# Mutating a minibinder against a cupin domain

The target is a cupin type-2 domain-containing protein from candidate division MSBL1.

Target sequence: MTNENDWIKGEGYRKKVLYDEGDLSSEGVRIQYVEVDAGDRVSPHYHKAQTEVYNVQRGKAILGIDDVDYEVEKGDTLICKSGQVHYVINDFSEKFRLLVVKTNYKEGDSYWEVE

Starting binder sequence: QSFYEIPRSKDPKIVQNFMRRKIKEVKDKKGKRKLKKIYKRFKKAKTLKERREIMKEFLYVLQFYLPGMQGF

Here is the predicted structure of the unmutated complex.
């Protein structure tokens, strides 16, 4: 069961928690959508514990993982392991949507790259 | 730089503008107070190394008060 008021606005993206630990009866697991509008981007960051599996639901984007830029489109599946720096650049014409499955999820596990 | 990006600038004024904007977005009084203290330390920092470390601390604390600052 999802709540349409669960969209959380971030820097260059929004996310909607579809199922959280309580829903899944499993600690450290979360399933969410991430959307990045055309022309937007998500800054490089990483997680120390969390691993993320991505499946592209809509649109195209550059999805960067460490030193590799992946041009992704609907149907593509990728993994971002804990410790890997990741980002999104949507220089395409459509909204980009990811389904994200997180494991080892916990609060306070996000680290942004700074200059 | 985009208003929706975490600044990737060594210019402390750009980073300060970002910090002020994010503090304004936080609704929790306790969170605002914590972040304002970190912001004041950032303004007093003398070196790039100090500013970089304080910015990391700011972002780390911020994620507990603005869930959108957790990334995806």
């Amino acid at each position: 069961m999802t709540n349409e008021n669960d969209w959380i606005k971030g820097e260059g993206y929004r996310k909607k928690v579809l199922y959280d630990e309580g829903d899944l009866s499993s600690e450290g697991v979360r399933i969410q959508y991430v959307e990045v509008d055309a022309g937007d981007r998500v800054s490089p960051h990483y997680h120390k514990a969390q691993t993320e599996v991505y499946n592209v639901q809509r649109g195209k984007a550059i999805l960067g993982i460490d030193d590799v830029d992946y041009e992704v489109e609907k149907g593509d599946t990728l993994i971002c392991k804990s410790g890997q720096v990741h980002y999104v650049i949507n220089d395409f014409s459509e909204k980009f949507r990811l389904l994200v499955v997180k494991t080892n999820y916990k609060e306070g596990d996000s680290y942004w790259e700074v200059e | 730089q985009s208003f929706y990006e975490i600044p990737r600038s060594k210019d402390p004024k750009i980073v300060q503008n970002f910090m002020r904007r994010k503090i304004k977005e936080v609704k929790d009084k306790k969170g605002k107070r914590k972040l304002k203290k970190i912001y004041k330390r950032f303004k007093k920092a003398k070196t790039l190394k100090e500013r970089r470390e304080i910015m990391k601390e700011f972002l780390y604390v911020l994620q507990f008060y603005l869930p959108g600052m957790q990334g995806f």

Every structure and every shift in binding described here comes from computation, not experiment.

## Phe64→Ser and Met69→Phe

Problem: How does the starting binder, the initial working design, respond to Phe64→Ser in helix 4 and Met69→Phe in its tail loop?

Solution: The variant scores below the working design and is dropped. Phe64 originally rests against target Gly108, while Met69 touches target Glu11 and makes a backbone hydrogen bond to Trp112. The mutated binder cannot be placed reliably, and neither mutation can be blamed alone.

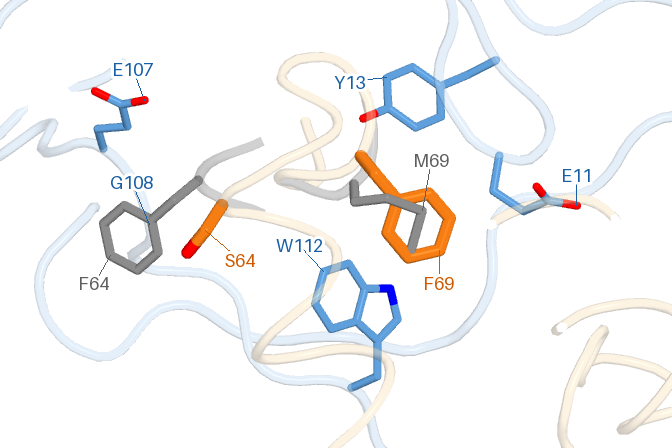
Phe64→Ser and Met69→Phe near target Glu11, Gly108 and Trp112, with old side chains gray, new ones orange and target residues blue. Throughout, dashed lines are the polar contacts of just the one model drawn; a bond that most other predictions lack is treated as absent in the text.

## Lys56→Arg

Problem: What does Lys56→Arg do in the binder's helix 4?

Solution: The modelled interface holds steady, and Lys56 stays. Both long, positive side chains lie against target Val114, which may make them interchangeable. An added contact between binder Phe72 and target Leu98 brings no evident benefit.

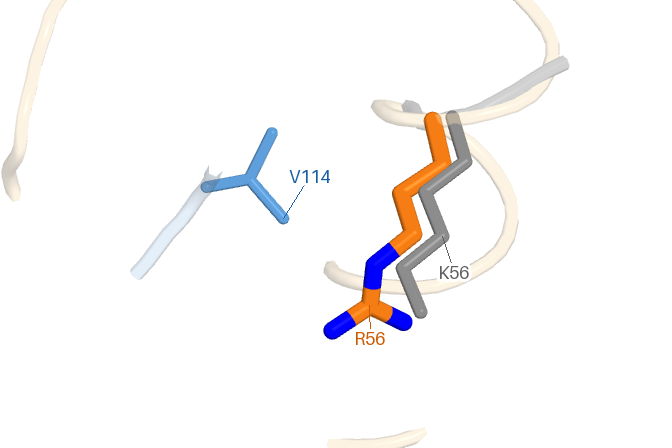
Lys56→Arg beside target Val114.

## Tyr60→Phe and Pro67→Asn

Problem: What follows from Tyr60→Phe in helix 4 with Pro67→Asn in the tail?

Solution: The modelled interface deteriorates sharply, so neither is kept. In the working design, Tyr60 meets target Tyr111 and Pro67 meets target Ile8; the variant has no dependable placement. Losing the hydroxyl or loosening the tail could each be responsible.

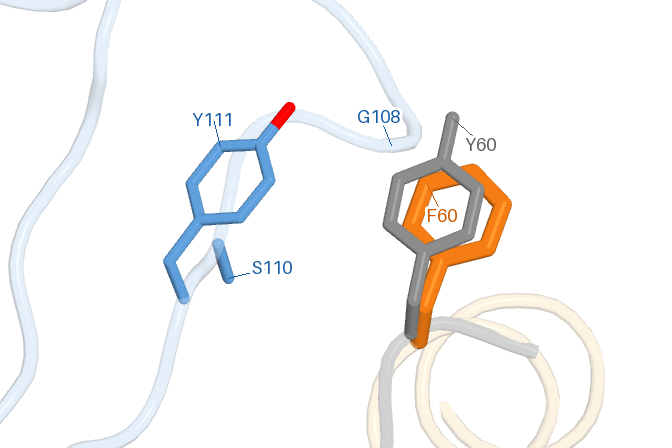
Tyr60→Phe, overlaid on the working design's pose, near target Gly108, Ser110 and Tyr111.

## Arg21→Leu and Leu59→Phe

Problem: How does the binder fare with Arg21→Leu in helix 2 and Leu59→Phe in helix 4?

Solution: It scores level with the working design, which stands. Arg21 only grazes target Glu11, and Leu21 finds no lasting partner. The larger Phe59 keeps leucine's contact with target Trp112 and also reaches Val114, but the extra packing yields no net gain.

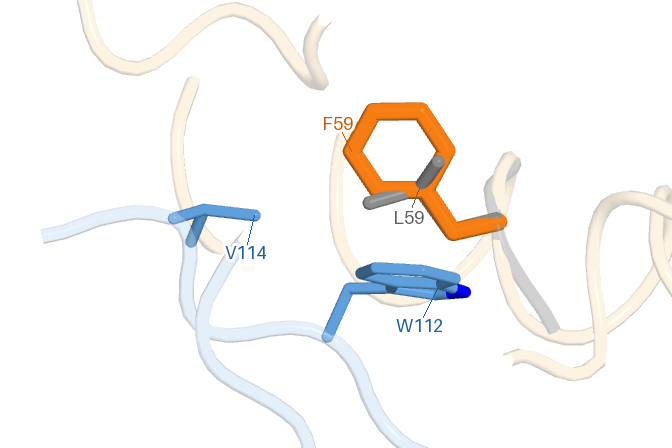
Leu59→Phe with target Trp112 and Val114.

## Ile6→Val and Lys22→Arg

Problem: What is the effect of Ile6→Val in helix 1 alongside Lys22→Arg in helix 2?

Solution: This pair scores below the working design and is discarded. Ile6 sits against target Ser43 and Trp112, whereas the shorter Val6 touches target Glu11 and forms a backbone hydrogen bond there. Arg22 loses lysine's salt bridge to that glutamate. Either change might explain the decline.

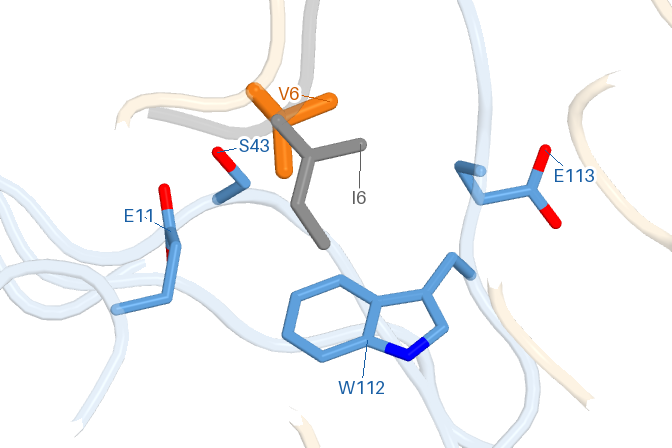
Ile6→Val among target Glu11, Ser43 and Trp112.

## Arg8→Lys and Gln63→Arg

Problem: What happens with Arg8→Lys in helix 1 and Gln63→Arg in helix 4?

Solution: The variant scores far below the working design and is set aside, its position uncertain. Arg8 normally forms a salt bridge with target Glu115, and Gln63 hydrogen-bonds to the backbone of target Asp109 and Ser110. Lysine's shorter reach or arginine's bulk and charge may upset these pairings.

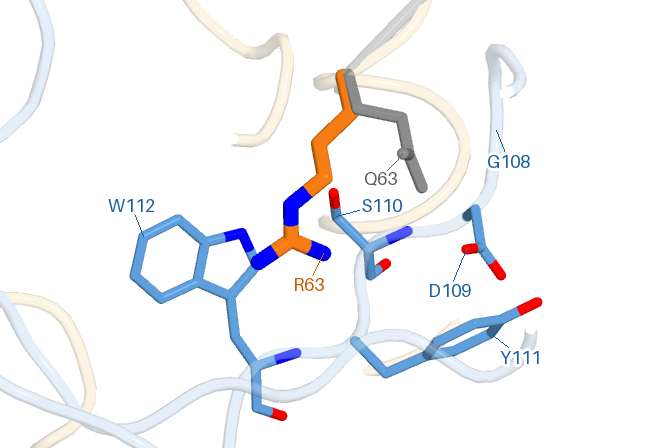
Gln63→Arg, superimposed on the working design's pose, beside target Gly108, Asp109 and Ser110.

## Met69→Ile

Problem: How does the binder's tail respond to Met69→Ile alone?

Solution: The modelled interface deteriorates greatly, so Met69 remains. Methionine lies along target Glu11, with a backbone hydrogen bond to Trp112, while the isoleucine variant cannot be positioned with confidence. Both are hydrophobic, so branching near the backbone may be the difficulty.

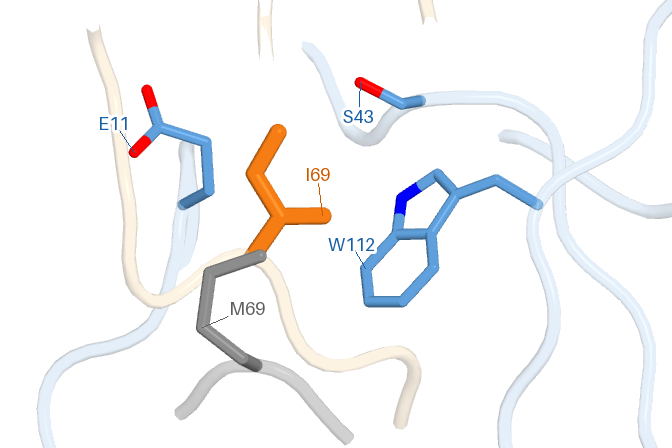
Met69→Ile near target Glu11, Ser43 and Trp112.

## Arg21→Glu

Problem: What comes of reversing a charge in helix 2 with Arg21→Glu?

Solution: The variant scores about the same and is not adopted. Arginine's faint contact with target Glu11 disappears, and binder Gln70 gains a hydrogen bond to target Lys15. Position 21 seems too peripheral for its charge to matter.

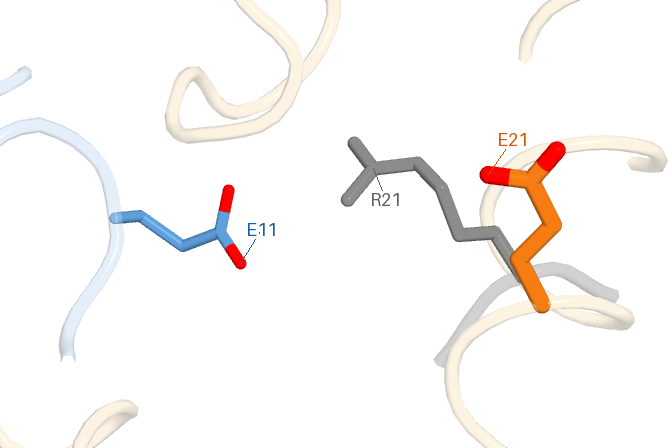
Arg21→Glu and target Glu11.

## Glu5→Gln

Problem: What does removing a charge from helix 1 with Glu5→Gln do?

Solution: The modelled interface is essentially unchanged, and Glu5 stays. Glutamate only brushes target Glu11 and Ser43; neutral glutamine settles against Glu11, perhaps because repulsion is relieved. Binder Gln70 also reaches target Glu107, without evident advantage.

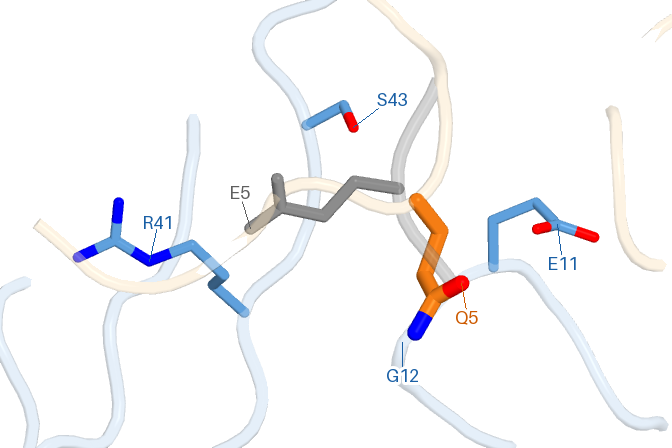
Glu5→Gln near target Glu11, Arg41 and Ser43.

## Phe64→Asp

Problem: How does Phe64→Asp in helix 4 compare with the working design?

Solution: It scores far below, and Phe64 is retained. The ring's contact with target Gly108 gives way to a complex with no trustworthy arrangement. Aspartate offers little packing surface and may be repelled by nearby target Glu107.

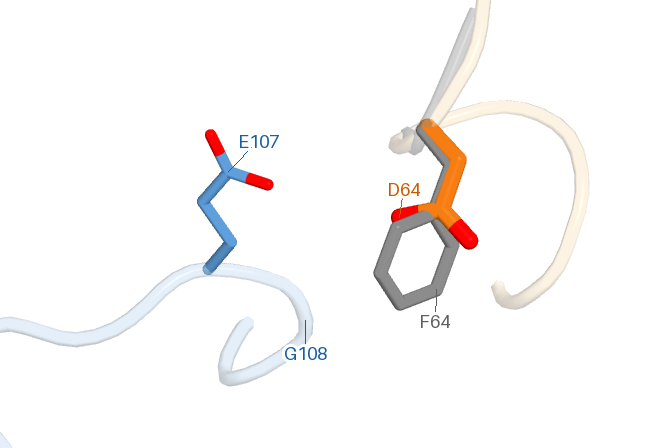
Phe64→Asp, laid over the working design's pose, beside target Glu107 and Gly108.

## Lys22→Pro

Problem: What results from Lys22→Pro in helix 2?

Solution: The variant scores on a par with the working design, which keeps Lys22. The salt bridge to target Glu11 vanishes, and helix 1 changes partners: binder Ile6 leaves target Ser43 and Trp112, Phe3 meets target Glu11 and Trp112, and Tyr4 meets target Val114. The bridge is either dispensable or offset by this repacking.

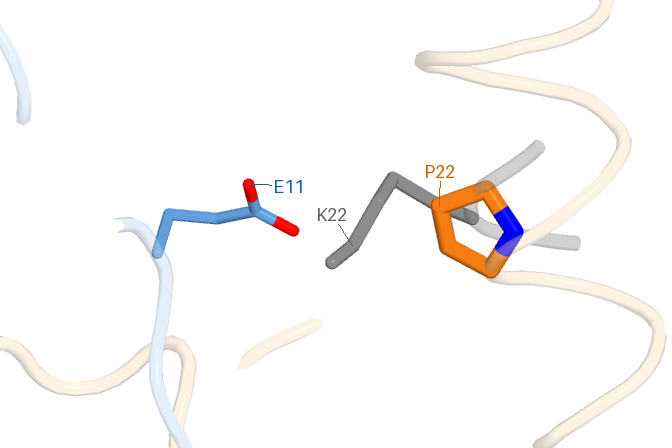
Lys22→Pro and target Glu11.

## Phe64→Tyr

Problem: What does adding a hydroxyl through Phe64→Tyr do in helix 4?

Solution: The modelled interface deteriorates, and the mutation is dropped. Tyrosine preserves the contact with target Gly108 and adds one with Glu107, so contacts alone do not explain the loss. Together with the serine and aspartate variants, it suggests a preference for a nonpolar ring.

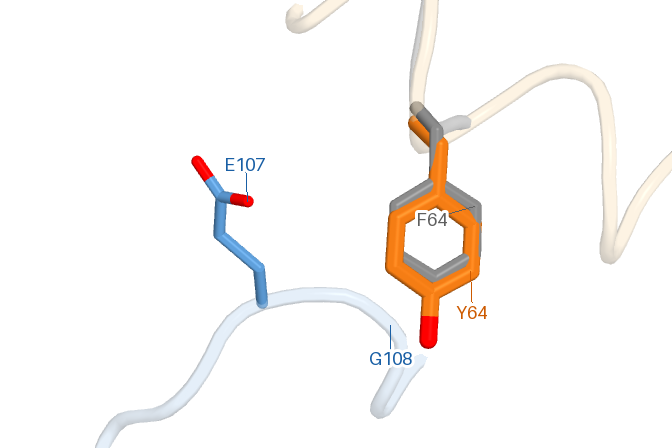
Phe64→Tyr beside target Glu107 and Gly108.

## Gly68→Glu

Problem: How does the binder fare with Gly68→Glu in its tail?

Solution: The modelled interface improves, and this variant becomes the working design. Glycine's backbone hydrogen bond to target Tyr13 is replaced by one to the backbone of target Glu11, and Glu68 nestles against target Lys9 and Gly10. Binder Gln70 switches its backbone bond from target Ser110 to Tyr13, while binder Gly71 picks up Ser110. Replacing flexible glycine may steady the tail, outweighing the loss of binder Lys22's salt bridge.

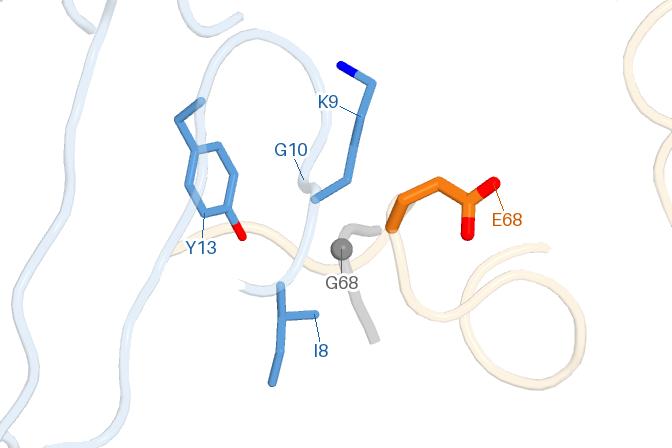
Gly68→Glu with target Ile8, Lys9, Gly10 and Tyr13.

## Arg8→Val and Glu68→Gln

Problem: What follows when Arg8→Val in helix 1 accompanies Glu68→Gln in the tail?

Solution: The pair scores far below the new working design and is rejected. Valine cannot reproduce Arg8's salt bridge to target Glu115 or its hydrogen bond to the Glu113 backbone. Gln68 meanwhile removes a negative charge near target Lys9. The variant has no reliable placement, and either loss could matter.

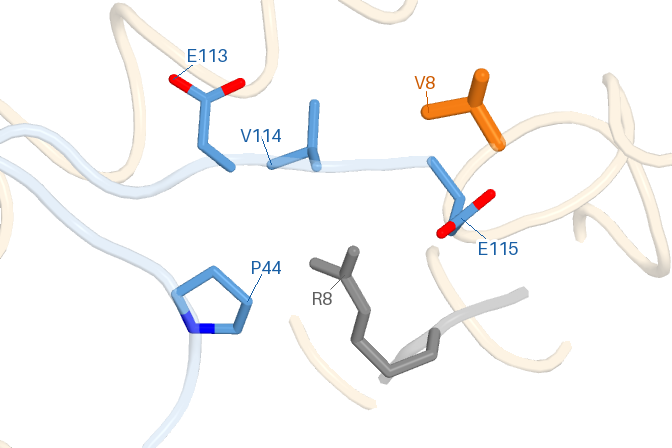
Arg8→Val, overlaid on the working design's pose, near target Pro44, Glu113 and Glu115.

## Tyr60→Met

Problem: What is the effect of Tyr60→Met alone in helix 4?

Solution: The modelled interface deteriorates severely, so Tyr60 stays. Tyrosine leans on target Tyr111, whereas methionine leaves the binder's position unresolved. The ring, its hydroxyl or both appear important, consistent with the earlier variant containing Phe60.

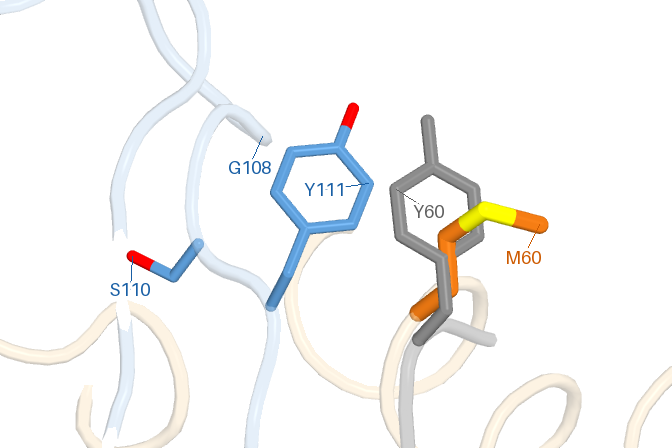
Tyr60→Met near target Gly108, Ser110 and Tyr111.

## Pro7→Leu and Gln70→Ala

Problem: What happens with Pro7→Leu in helix 1 and Gln70→Ala in the tail?

Solution: This variant scores far above the working design and replaces it. Pro7 has no stable partner, but Leu7 presses against target Trp112 and forms a backbone-to-backbone hydrogen bond with Glu115. Leucine offers hydrophobic reach and the backbone NH that proline lacks. Ala70 keeps the backbone bond to target Tyr13, which needs no long side chain. Binder Phe3 gains target Glu11 and Trp112, and binder Lys22 regains its salt bridge. Either mutation, or both, may drive the gain.

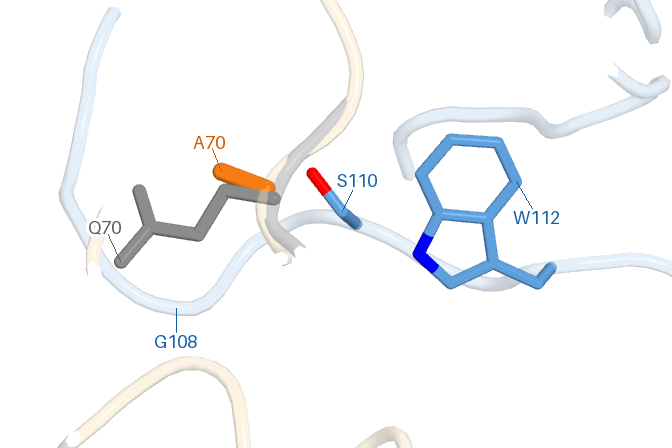
Gln70→Ala near target Gly108, Ser110 and Trp112.

## Arg52→Lys and Met69→Phe

Problem: How do Arg52→Lys in helix 4 and Met69→Phe in the tail affect this design?

Solution: The modelled interface deteriorates steeply, and both are discarded. Lys52 keeps target Val114 and adds packing and a hydrogen bond at Glu115, while Phe69 retains methionine's contacts, so local changes explain little. Elsewhere some contacts form, but binder Leu7 loses target Trp112, Tyr4 loses target Ser43 and the Lys22 salt bridge breaks, possibly reflecting an unfavorable shift.

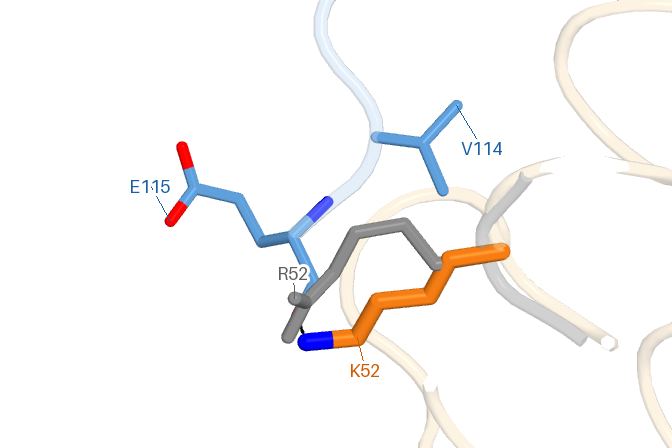
Arg52→Lys beside target Val114 and Glu115.

## What this target wants from a binder

The best design carries Pro7→Leu, Gly68→Glu and Gln70→Ala, and scores far above the start, with a confidently predicted interface.

Final sequence: QSFYEILRSKDPKIVQNFMRRKIKEVKDKKGKRKLKKIYKRFKKAKTLKERREIMKEFLYVLQFYLPEMAGF

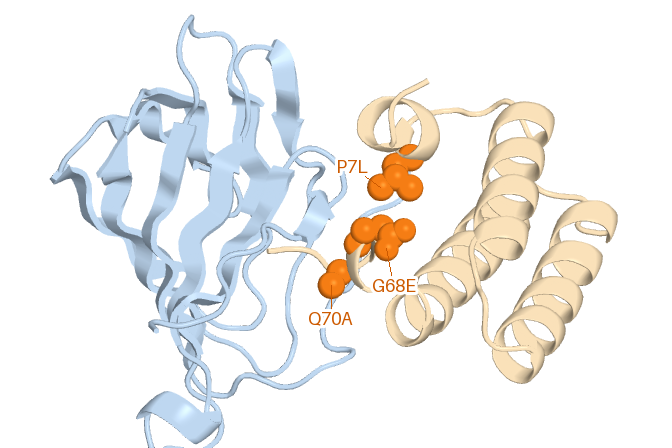
The final complex, with the target pale blue, the binder pale orange and the side chains from Pro7→Leu, Gly68→Glu and Gln70→Ala as orange spheres.

The predictions favor a binder that holds the target's loop from Gly108 to Glu115 with helices 1 and 4. On helix 4, they favor tyrosine at 60 and a nonpolar phenylalanine at 64, each supported by single mutations. Binder Gln63 supplies hydrogen bonds from a neutral amide, and Leu59 covers target Trp112. On helix 1, hydrophobic Leu7 and positive Arg8 appear to suit target Trp112 and Glu115, although positions 7, 8, 59 and 63 are tested only in pairs.

In the binder's tail, the predictions favor backbone hydrogen bonding, with glutamate over glycine at 68 and flexible, unbranched methionine at 69; alanine suffices at 70. Binder Phe72 sits among target Tyr13, Val34, Val42, His45, Tyr54, His86 and Val88 and looks like an aromatic anchor, though no variant tests it.

The models argue against polar groups at binder position 64, isoleucine at 69 and methionine at 60, and both variants containing Phe69 fare poorly. Charge changes at 5, 21 and 22 make little difference, and extra contacts alone do not ensure stronger predicted binding.